# Shaping a nanobody against the CapF C-terminal domain

An arginine, with its long, positively charged side chain, sits in a surface loop of the target, the capsular polysaccharide assembling protein CapF C-terminal domain-containing protein. This loop and a neighbouring helical stretch form the site facing the binder, a nanobody. All structures and outcomes here come from a predictive model rather than measurement, and real binding may differ.

Target sequence: METKNIWNDVQNPLELHTDNRGSIVDIFYKSNIEHVAVINSKPNTLRGNHYHKQSTQHMLMTKGSLEYWYKPANSNEAPQMILAKEGDMVSTFPNEIHALVIRGDGNQFVVFSEGVRGGSDYESDTFRVENIVPEDKMPA

Starting nanobody: QVQLQESGGGLVQPGGSLRLSCAASGSIASINMLGWYRQPPGKQREWVATIKRDGYINYADSVKGRFAISRDNAKNTVYLQMNDLKPEDTAVYYCNAEKGPGESWGQGTQVTVSS

In silico complex, binder last:
């Protein structure tokens, strides 16, 4: 797992441009993004509880927030959590179990996927596991 | 979007067996992940088992060795064989189909394990 804020953590070759009309920030440059989706979540939603063997996914928060729960696949380690807010992008790497808890008024995020072609390739690279979110941290 | 209907629930004594069926309104051959979830009384829905199109199967730890999931693509049906049932297996059991990011749920079938 890695996280960055797209507005605050801009490094070459990515650019941030600001003028009297507002700001433009690059998210990816010459990257192998093979699939992009927008996800709208209702309040009190649980997503994920799976891992991938090949793909990397980047989840950019465009509205609201996301509790990102994670641990290594096939590990006895306790799960960890980070809070992603609008402008934050969370990257999920192969062999990392992740689950997404959405609270409050719901959210919206964009998923950029590497190393997976659409359709059956995504589904074949997705492995369901038992819920990693602690019972007392589950949404209502 | 496929429609799912569970059947085979009922009242059973501890140590008994039940077989759940989930009939789909259309072809399941292209659906990668089919599974079962359950919702015990007063608790949140929890994952039980998944079977993928390529034959990969995984179970929740609480049911390993007692439950067996299978799929029959020719009959568009998913099964859950439940053996050595315990009172804690009492729940509404839901069939689930995942295709891409989308999913479909059945209406559920009640399983009650009681002496």
């Amino acid at each position: 797992m890695e996280t960055k804020n797209i507005w605050n953590d801009v490094q070459n070759p990515l650019e941030l441009h600001t003028d009297n009309r507002g700001s433009i920030v690059d998210i990816f440059y010459k990257s192998n993004i093979e699939h992009v989706a927008v996800i709208n979540s209702k309040p009190n939603t649980l997503r994920g509880n799976h891992y991938h063997k090949q793909s990397t996914q980047h989840m950019l928060m465009t509205k609201g927030s996301l509790e990102y729960w994670y641990k290594p696949a096939n590990s006895n380690e306790a799960p960890q959590m980070i809070l992603a807010k609008e402008g934050d992008m969370v990257s999920t790497f192969p062999n990392e179990i992740h689950a997404l808890v959405i609270r409050g008024d719901g959210n919206q995020f964009v998923v950029f996927s590497e190393g997976v072609r659409g359709g059956s390739d995504y589904e074949s690279d997705t492995f369901r596991v038992e819920n990693i979110v602690p019972e007392d941290k589950m949404p209502a | 979007q496929v429609q799912l209907q569970e059947s085979g629930g009922g009242l059973v004594q501890p140590g008994g067996s039940l077989r759940l069926s989930c009939a789909a309104s259309g072809s399941i051959a292209s659906i990668n992940m089919l599974g079962w979830y359950r919702q015990p009384p007063g608790k949140q829905r929890e994952w039980v088992a998944t079977i993928k199109r390529d034959g990969y199967i995984n179970y929740a730890d609480s049911v390993k060795g007692r439950f067996a999931i299978s799929r029959d693509n020719a009959k568009n049906t998913v099964y859950l064989q439940m053996n050595d049932l315990k009172p804690e297996d009492t729940a509404v059991y839901y069939c689930n189909a995942e295709k891409g990011p989308g999913e479909s749920w059945g209406q559920g079938t009640q399983v009650t394990v009681s002496s």

Residues are numbered sequentially along each chain, not by an antibody scheme. Every substitution is in the nanobody, whose binding loops are CDR1, CDR2 and CDR3. Each candidate is built from the running best, initially the starting nanobody, and compared with it.

## Candidate 1

Problem: What does K52→N do in CDR2?

Solution: It is predicted to be beneficial and becomes the running best. Lysine hydrogen-bonds to the backbone of target E123, S124 and T126 and rests against S124. The shorter, neutral asparagine keeps only the T126 bond, and nanobody Q44 loses target M138 and P139. These losses do not explain the gain.

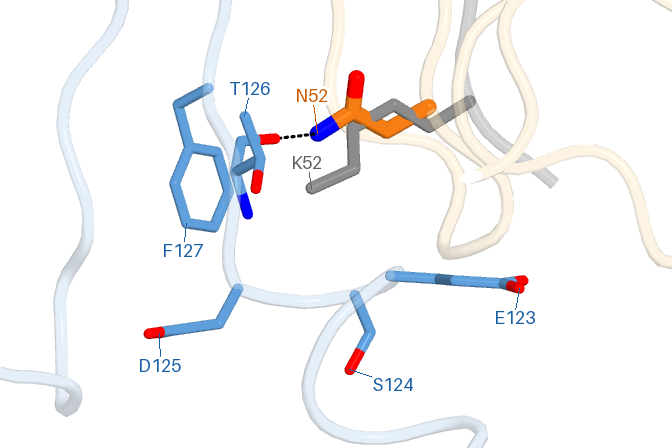
K52→N beside target E123, S124 and T126, with the old side chain gray, the new one orange and the target's residues blue. Only one of the repeated predictions is pictured each time, with dashes for its possible hydrogen bonds; the text follows the consensus of the predictions, so the two can differ.

## Candidate 2

Problem: How does N32→S fare in CDR1?

Solution: The candidate is far less likely to bind, by the model. Asparagine lies against target E123, and the shorter serine may fail to support that contact. The model cannot place this nanobody reliably, so the cause is uncertain. N32 stays.

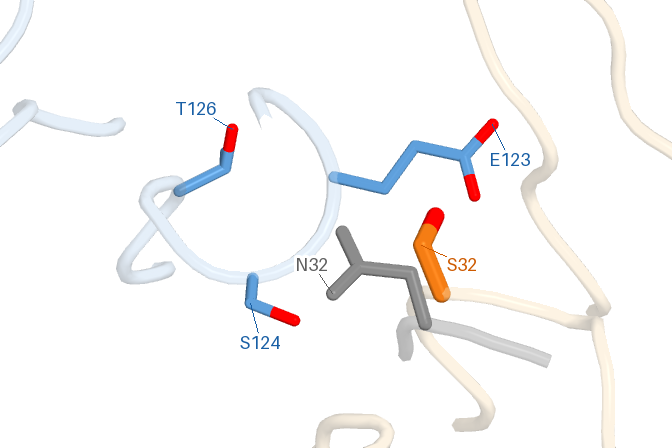
N32→S with target E123, S124 and T126.

## Candidate 3

Problem: What follows from D54→M in CDR2?

Solution: This substitution is predicted to be strongly deleterious and is dropped. Aspartate only grazes target S124 and F127, yet with the longer, hydrophobic methionine no dependable complex emerges. Such light contacts do not explain the result. Aspartate may instead help shape the loop.

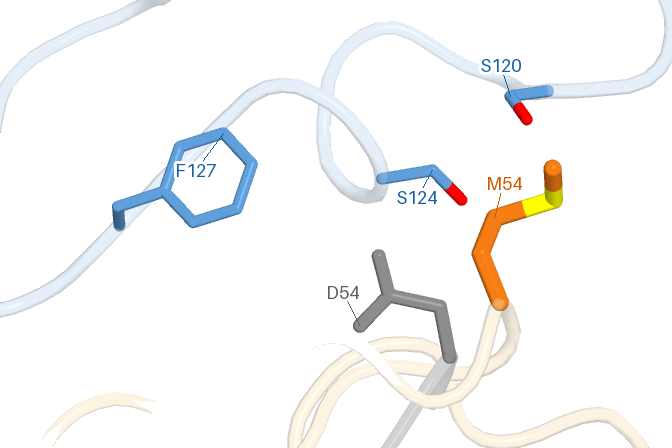
D54→M near target S120, S124 and F127.

## Candidate 4

Problem: What happens when M33→N in CDR1 joins K99→R and E103→D in CDR3?

Solution: Together they are predicted to be strongly deleterious, and the running best stands. Methionine's packing against target T126 gives way to an asparagine hydrogen bond with its backbone. Nanobody position 99 still only brushes target E123, and position 103 makes no lasting contact either way.

Nanobody N52 loses its bond to target T126, while nanobody R53 gains one to the backbone of target S120. The lost methionine packing is a plausible cause, but it is not tested separately here.

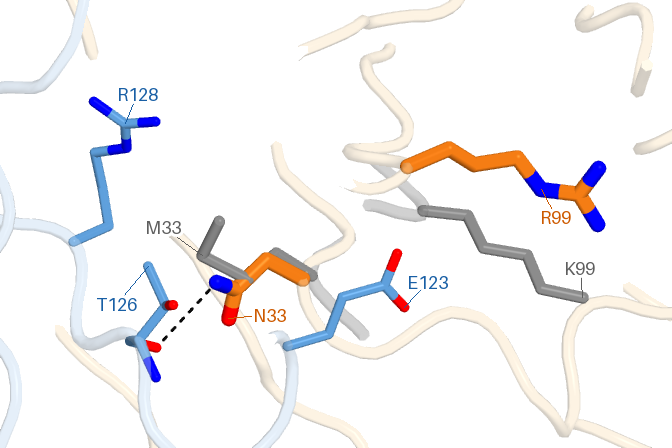
M33→N and K99→R with target E123, T126 and R128.

## Candidate 5

Problem: How does CDR2 respond to N52→E, Y56→I and N58→W together?

Solution: By the model, the nanobody becomes far less likely to bind, so all are discarded. The original asparagines hydrogen-bond to the backbone of target T126 and R128, and the tyrosine lies against target F127. The candidate has no trustworthy placement. Added charge, a missing ring or added bulk could each be responsible.

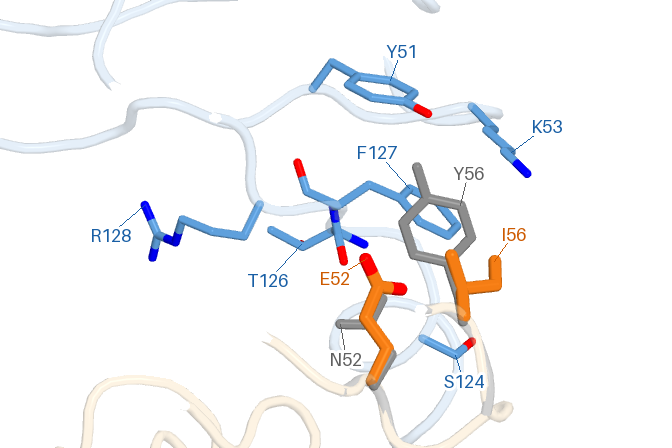
N52→E and Y56→I, laid onto the earlier design's pose, with target T126, F127 and R128.

## Candidate 6

Problem: What is the effect of Y56→G in CDR2?

Solution: The prediction is deleterious, and Y56 stays. Glycine has no side chain to replace tyrosine's contact with target F127. Nanobody N52 now meets F127, N32 bonds to the backbone of target T126, and D54 forms a salt bridge with target K53. These additions apparently cannot make up for the ring.

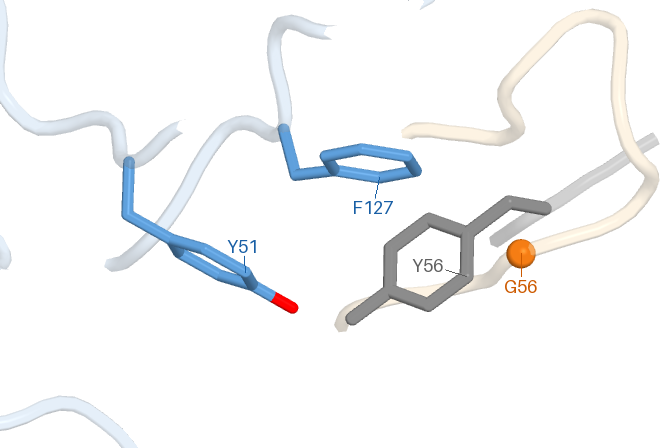
Y56→G with target Y51 and F127.

## Candidate 7

Problem: What does K99→R do by itself in CDR3?

Solution: This candidate is more likely to bind, by the model, and becomes the running best, carrying N52 and R99. Both lysine and arginine are positive and only skim target E123, so the contacts leave the gain unexplained. The result suggests that the loss in candidate 4 involves its other substitutions.

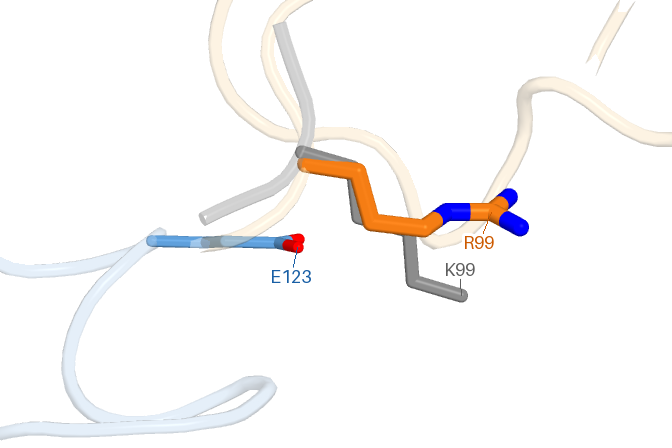
K99→R near target E123.

## Candidate 8

Problem: How does G100→K fare in CDR3?

Solution: It is predicted to be deleterious and is not kept. The backbone of nanobody position 100 hydrogen-bonds to target E123 with either residue. Nanobody Y56 trades its bond to the backbone of target R128 for one to target Y51, while nanobody M33 and N52 gain packing on target R128 and F127, respectively. Glycine may allow a backbone shape that lysine makes less comfortable.

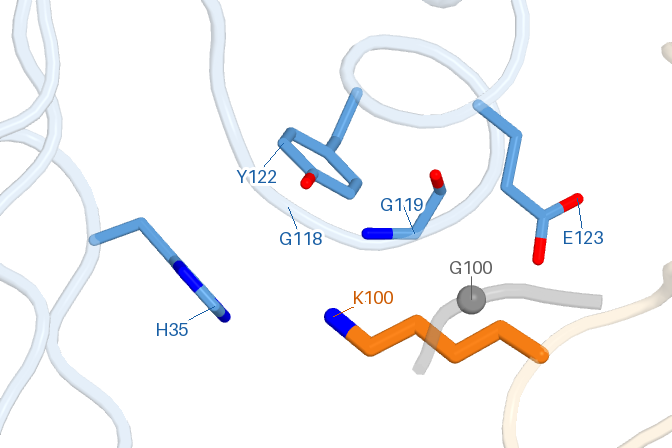
G100→K with target G119, Y122 and E123.

## Candidate 9

Problem: What comes of S30→G in CDR1?

Solution: The substitution is predicted to be neutral, so the running best keeps serine. Either residue makes only glancing contact with target E123, which suggests that the serine hydroxyl contributes little.

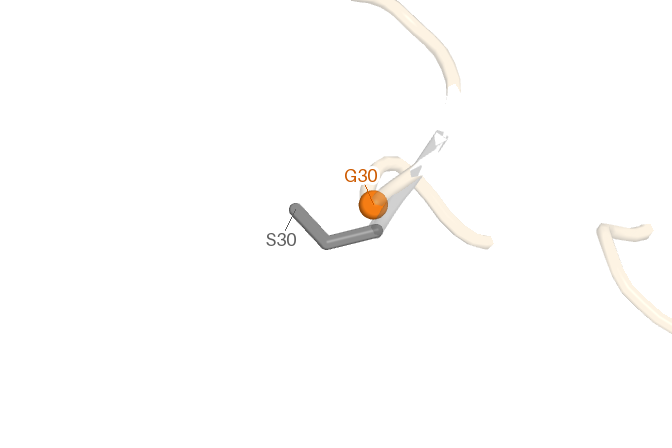
S30→G, with no target residue close enough to be drawn.

## Candidate 10

Problem: What happens with N52→K and Y56→F in CDR2, plus G100→K in CDR3?

Solution: The combination is far less likely to bind, by the model, and is set aside. Nanobody K52 extends the backbone bonding from target T126 to E123 and S124, and touches F127. Phenylalanine keeps the contact with target F127 but lacks the hydroxyl, and tyrosine's bond to the target R128 backbone disappears. Nanobody position 100 retains its backbone bond to target E123.

G100→K is already unfavorable alone, but the share of each substitution in this larger loss is unknown.

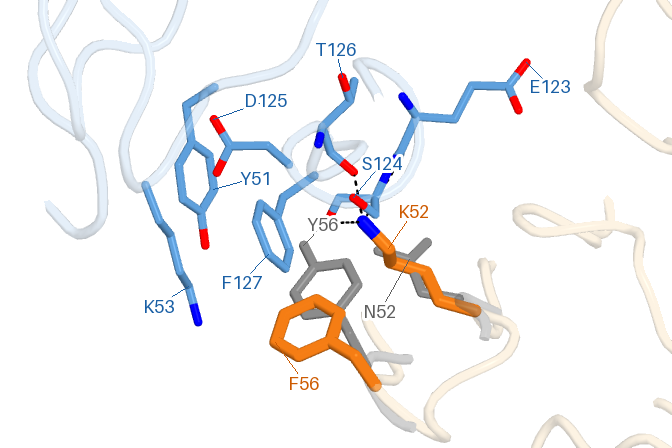
N52→K and Y56→F with target E123, S124, T126 and F127.

## Candidate 11

Problem: What follows from N32→G in CDR1, N52→K in CDR2 and P101→G in CDR3?

Solution: The set is predicted to be beneficial and joins R99 in the running best. Nanobody G32 only grazes target E123, giving up asparagine's bond to its backbone and packing against E123 and S124. Nanobody K52 again bonds to the backbone of target E123, S124 and T126 and meets F127. Nanobody G101 bonds to target E123 through its backbone NH, a group that proline lacks.

The nanobody also shifts on the target. Its M33 reaches target E123, Y37 hydrogen-bonds to target R128 and Q44 regains target M138, while its T50, Y56 and N58 lose their packing or bonds with R128. The glycines may let the loops settle differently, but no substitution can take sole credit.

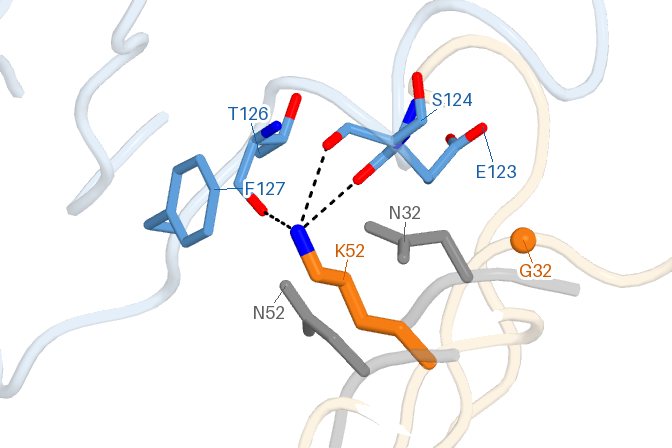
N52→K and N32→G with target E123, S124, T126 and F127.

## Candidate 12

Problem: How do G32→L in CDR1, K52→A in CDR2 and G101→S in CDR3 fare together?

Solution: They are predicted to be strongly deleterious, and none is retained. The model finds no convincing arrangement for the complex. Alanine cannot reproduce lysine's bonds to the target E123, S124 and T126 backbone, and side chains replace both glycines beside target E123. Any of these changes could contribute.

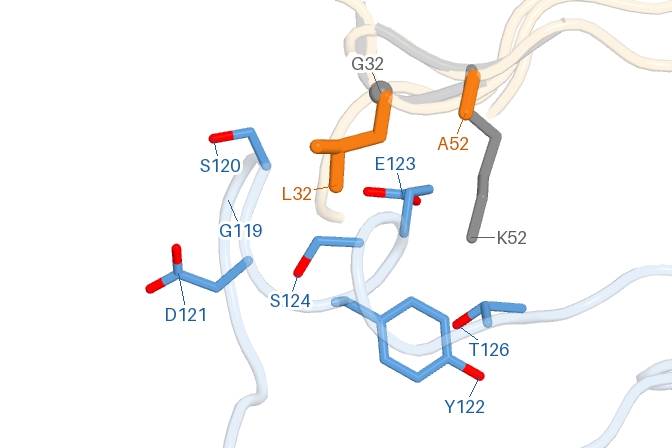
K52→A and G32→L, laid onto the earlier design's pose, with target E123, S124 and T126.

## Candidate 13

Problem: What does G32→L do alone in CDR1?

Solution: By the model, it makes the nanobody far less likely to bind, so G32 stays. Where glycine just brushes target E123, leucine presses against S120 and E123. Nanobody R53 loses its bond to target S120, and nanobody R99 and G100 lose their contacts with target G119. The added bulk probably pushes neighbouring loops away from the target.

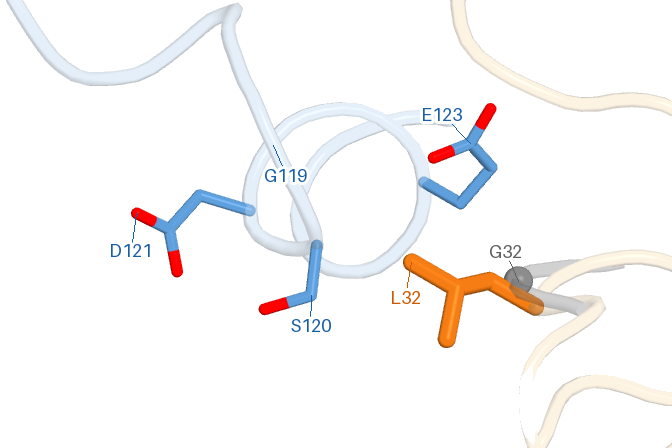
G32→L with target G119, S120 and E123.

## Candidate 14

Problem: What is the effect of Y56→V in CDR2?

Solution: Valine is predicted to be deleterious, leaving the running best unchanged. It is hydrophobic but seems too short to maintain tyrosine's contact with target F127. Nanobody T50 gains packing against target R128, apparently without compensating.

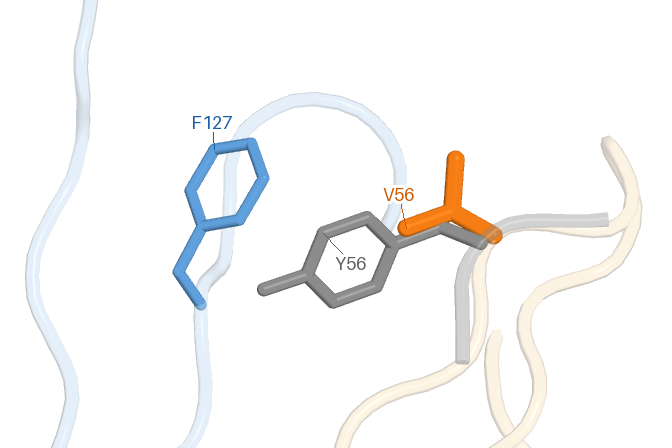
Y56→V beside target F127.

## Candidate 15

Problem: How does Y56→L fare at the same CDR2 position?

Solution: This candidate is less likely to bind, by the model, and tyrosine stays. Leucine does reach target F127, and nanobody E98 gains contact with target E123. Reach alone therefore seems insufficient. Tyrosine's flat ring or its hydroxyl may offer something that glycine, valine and leucine all lack.

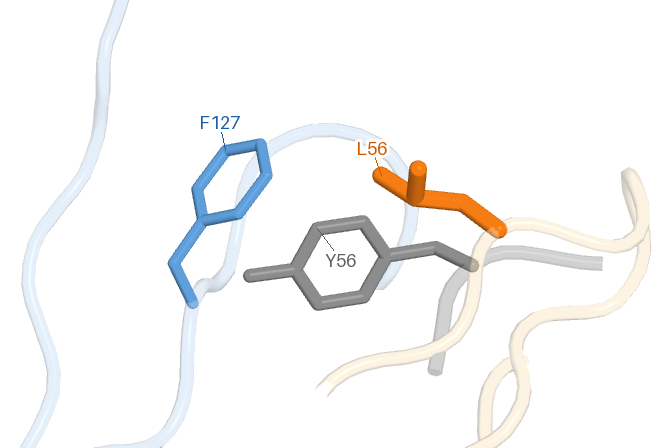
Y56→L beside target F127.

## Candidate 16

Problem: What happens with G32→R in CDR1?

Solution: The model predicts a strongly deleterious effect, and glycine is retained. Arginine goes beyond glycine's light touch, lying against target E123 and hydrogen-bonding to target S120. However, nanobody R53 loses S120, and nanobody R99 loses both its packing on target G119 and its backbone bond to E123. As with leucine, crowding is a likely cause, even though the charge complements E123.

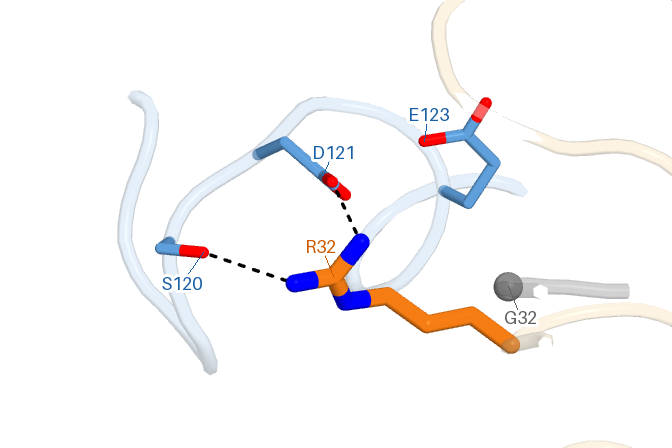
G32→R with target S120, D121 and E123.

## Candidate 17

Problem: What comes of M33→L in CDR1?

Solution: Though chemically conservative, the substitution is predicted to be strongly deleterious and is dropped. Methionine lies against both target E123 and T126, whereas leucine keeps only E123. An unbranched, flexible chain may fit against T126 in a way that branched leucine cannot. Asparagine in candidate 4 also gives up that packing.

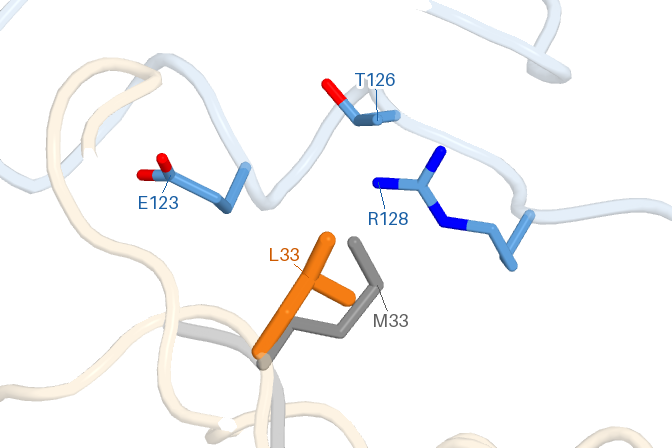
M33→L with target E123, T126 and R128.

## Candidate 18

Problem: How does G32→N in CDR1 combine with Y56→D and N58→Y in CDR2?

Solution: The candidate is far less likely to bind, by the model, and the running best stands. Nanobody N32 rests against target E123 and bonds to the target S120 backbone. Nanobody D56 loses target F127, which Y58 now contacts, in place of asparagine's faint touch on target R128.

As with G32→L, nanobody R53 loses target S120, and R99 and G100 lose target G119. Crowding and the removal of Y56 may both matter, but their effects cannot be separated.

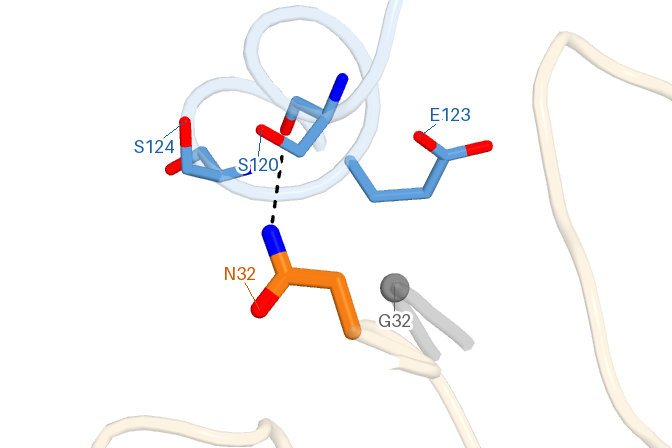
G32→N with target S120, E123 and S124.

## The overall best and what the target wants

Candidate 11 is the overall best. It differs from the start by N32→G, K99→R and P101→G, with K52 restored. It is far more likely to bind than the starting nanobody, by the model, and its interface is predicted with confidence.

Final nanobody: QVQLQESGGGLVQPGGSLRLSCAASGSIASIGMLGWYRQPPGKQREWVATIKRDGYINYADSVKGRFAISRDNAKNTVYLQMNDLKPEDTAVYYCNAERGGGESWGQGTQVTVSS

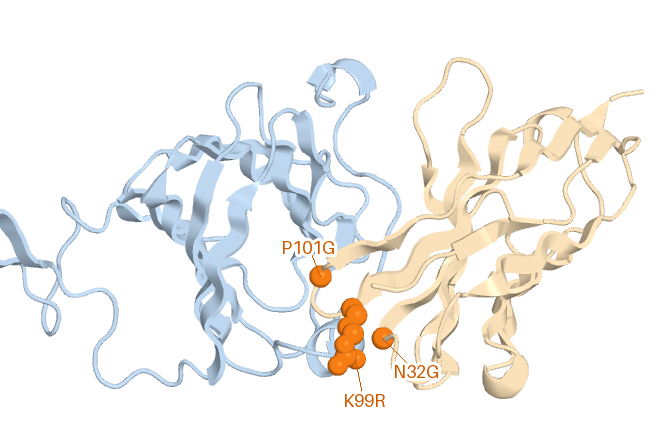
The whole final complex, with the target pale blue, the nanobody pale orange and side chains that differ from the start as orange spheres.

The predictions favor a binder that surrounds target R128 with complementary groups: acidic E98 for a salt bridge, Y37 for a hydrogen bond and aromatic W47 for packing along target R128 to E130. Nanobody Q44 meets target M138, while A60 and the D61 backbone meet target E130, despite the like charges of D61 and E130. These framework and E98 contacts are not tested by substitution.

Around target G119 and E123, the favored CDR3 has arginine at 99 and glycines at 100 and 101, all offering backbone hydrogen bonds to E123. Nanobody R53 bonds to target S120. Nanobody position 52 carries a hydrogen-bond donor for the target backbone: asparagine is preferred in the starting context, while lysine features in the final one. The predictions also favor the flexible methionine at 33 against target T126, tyrosine at 56 against target F127, and keeping aspartate at 54.

They disfavor lysine at nanobody position 100, leucine at 33, and small or aliphatic replacements for Y56. In the final arrangement, position 32 is best left as glycine, although small size is no general rule, since serine fares poorly there earlier. Above all, the predictions argue against bulky side chains at 32 that gain contacts of their own while costing neighbouring loops their hold on target G119 and S120.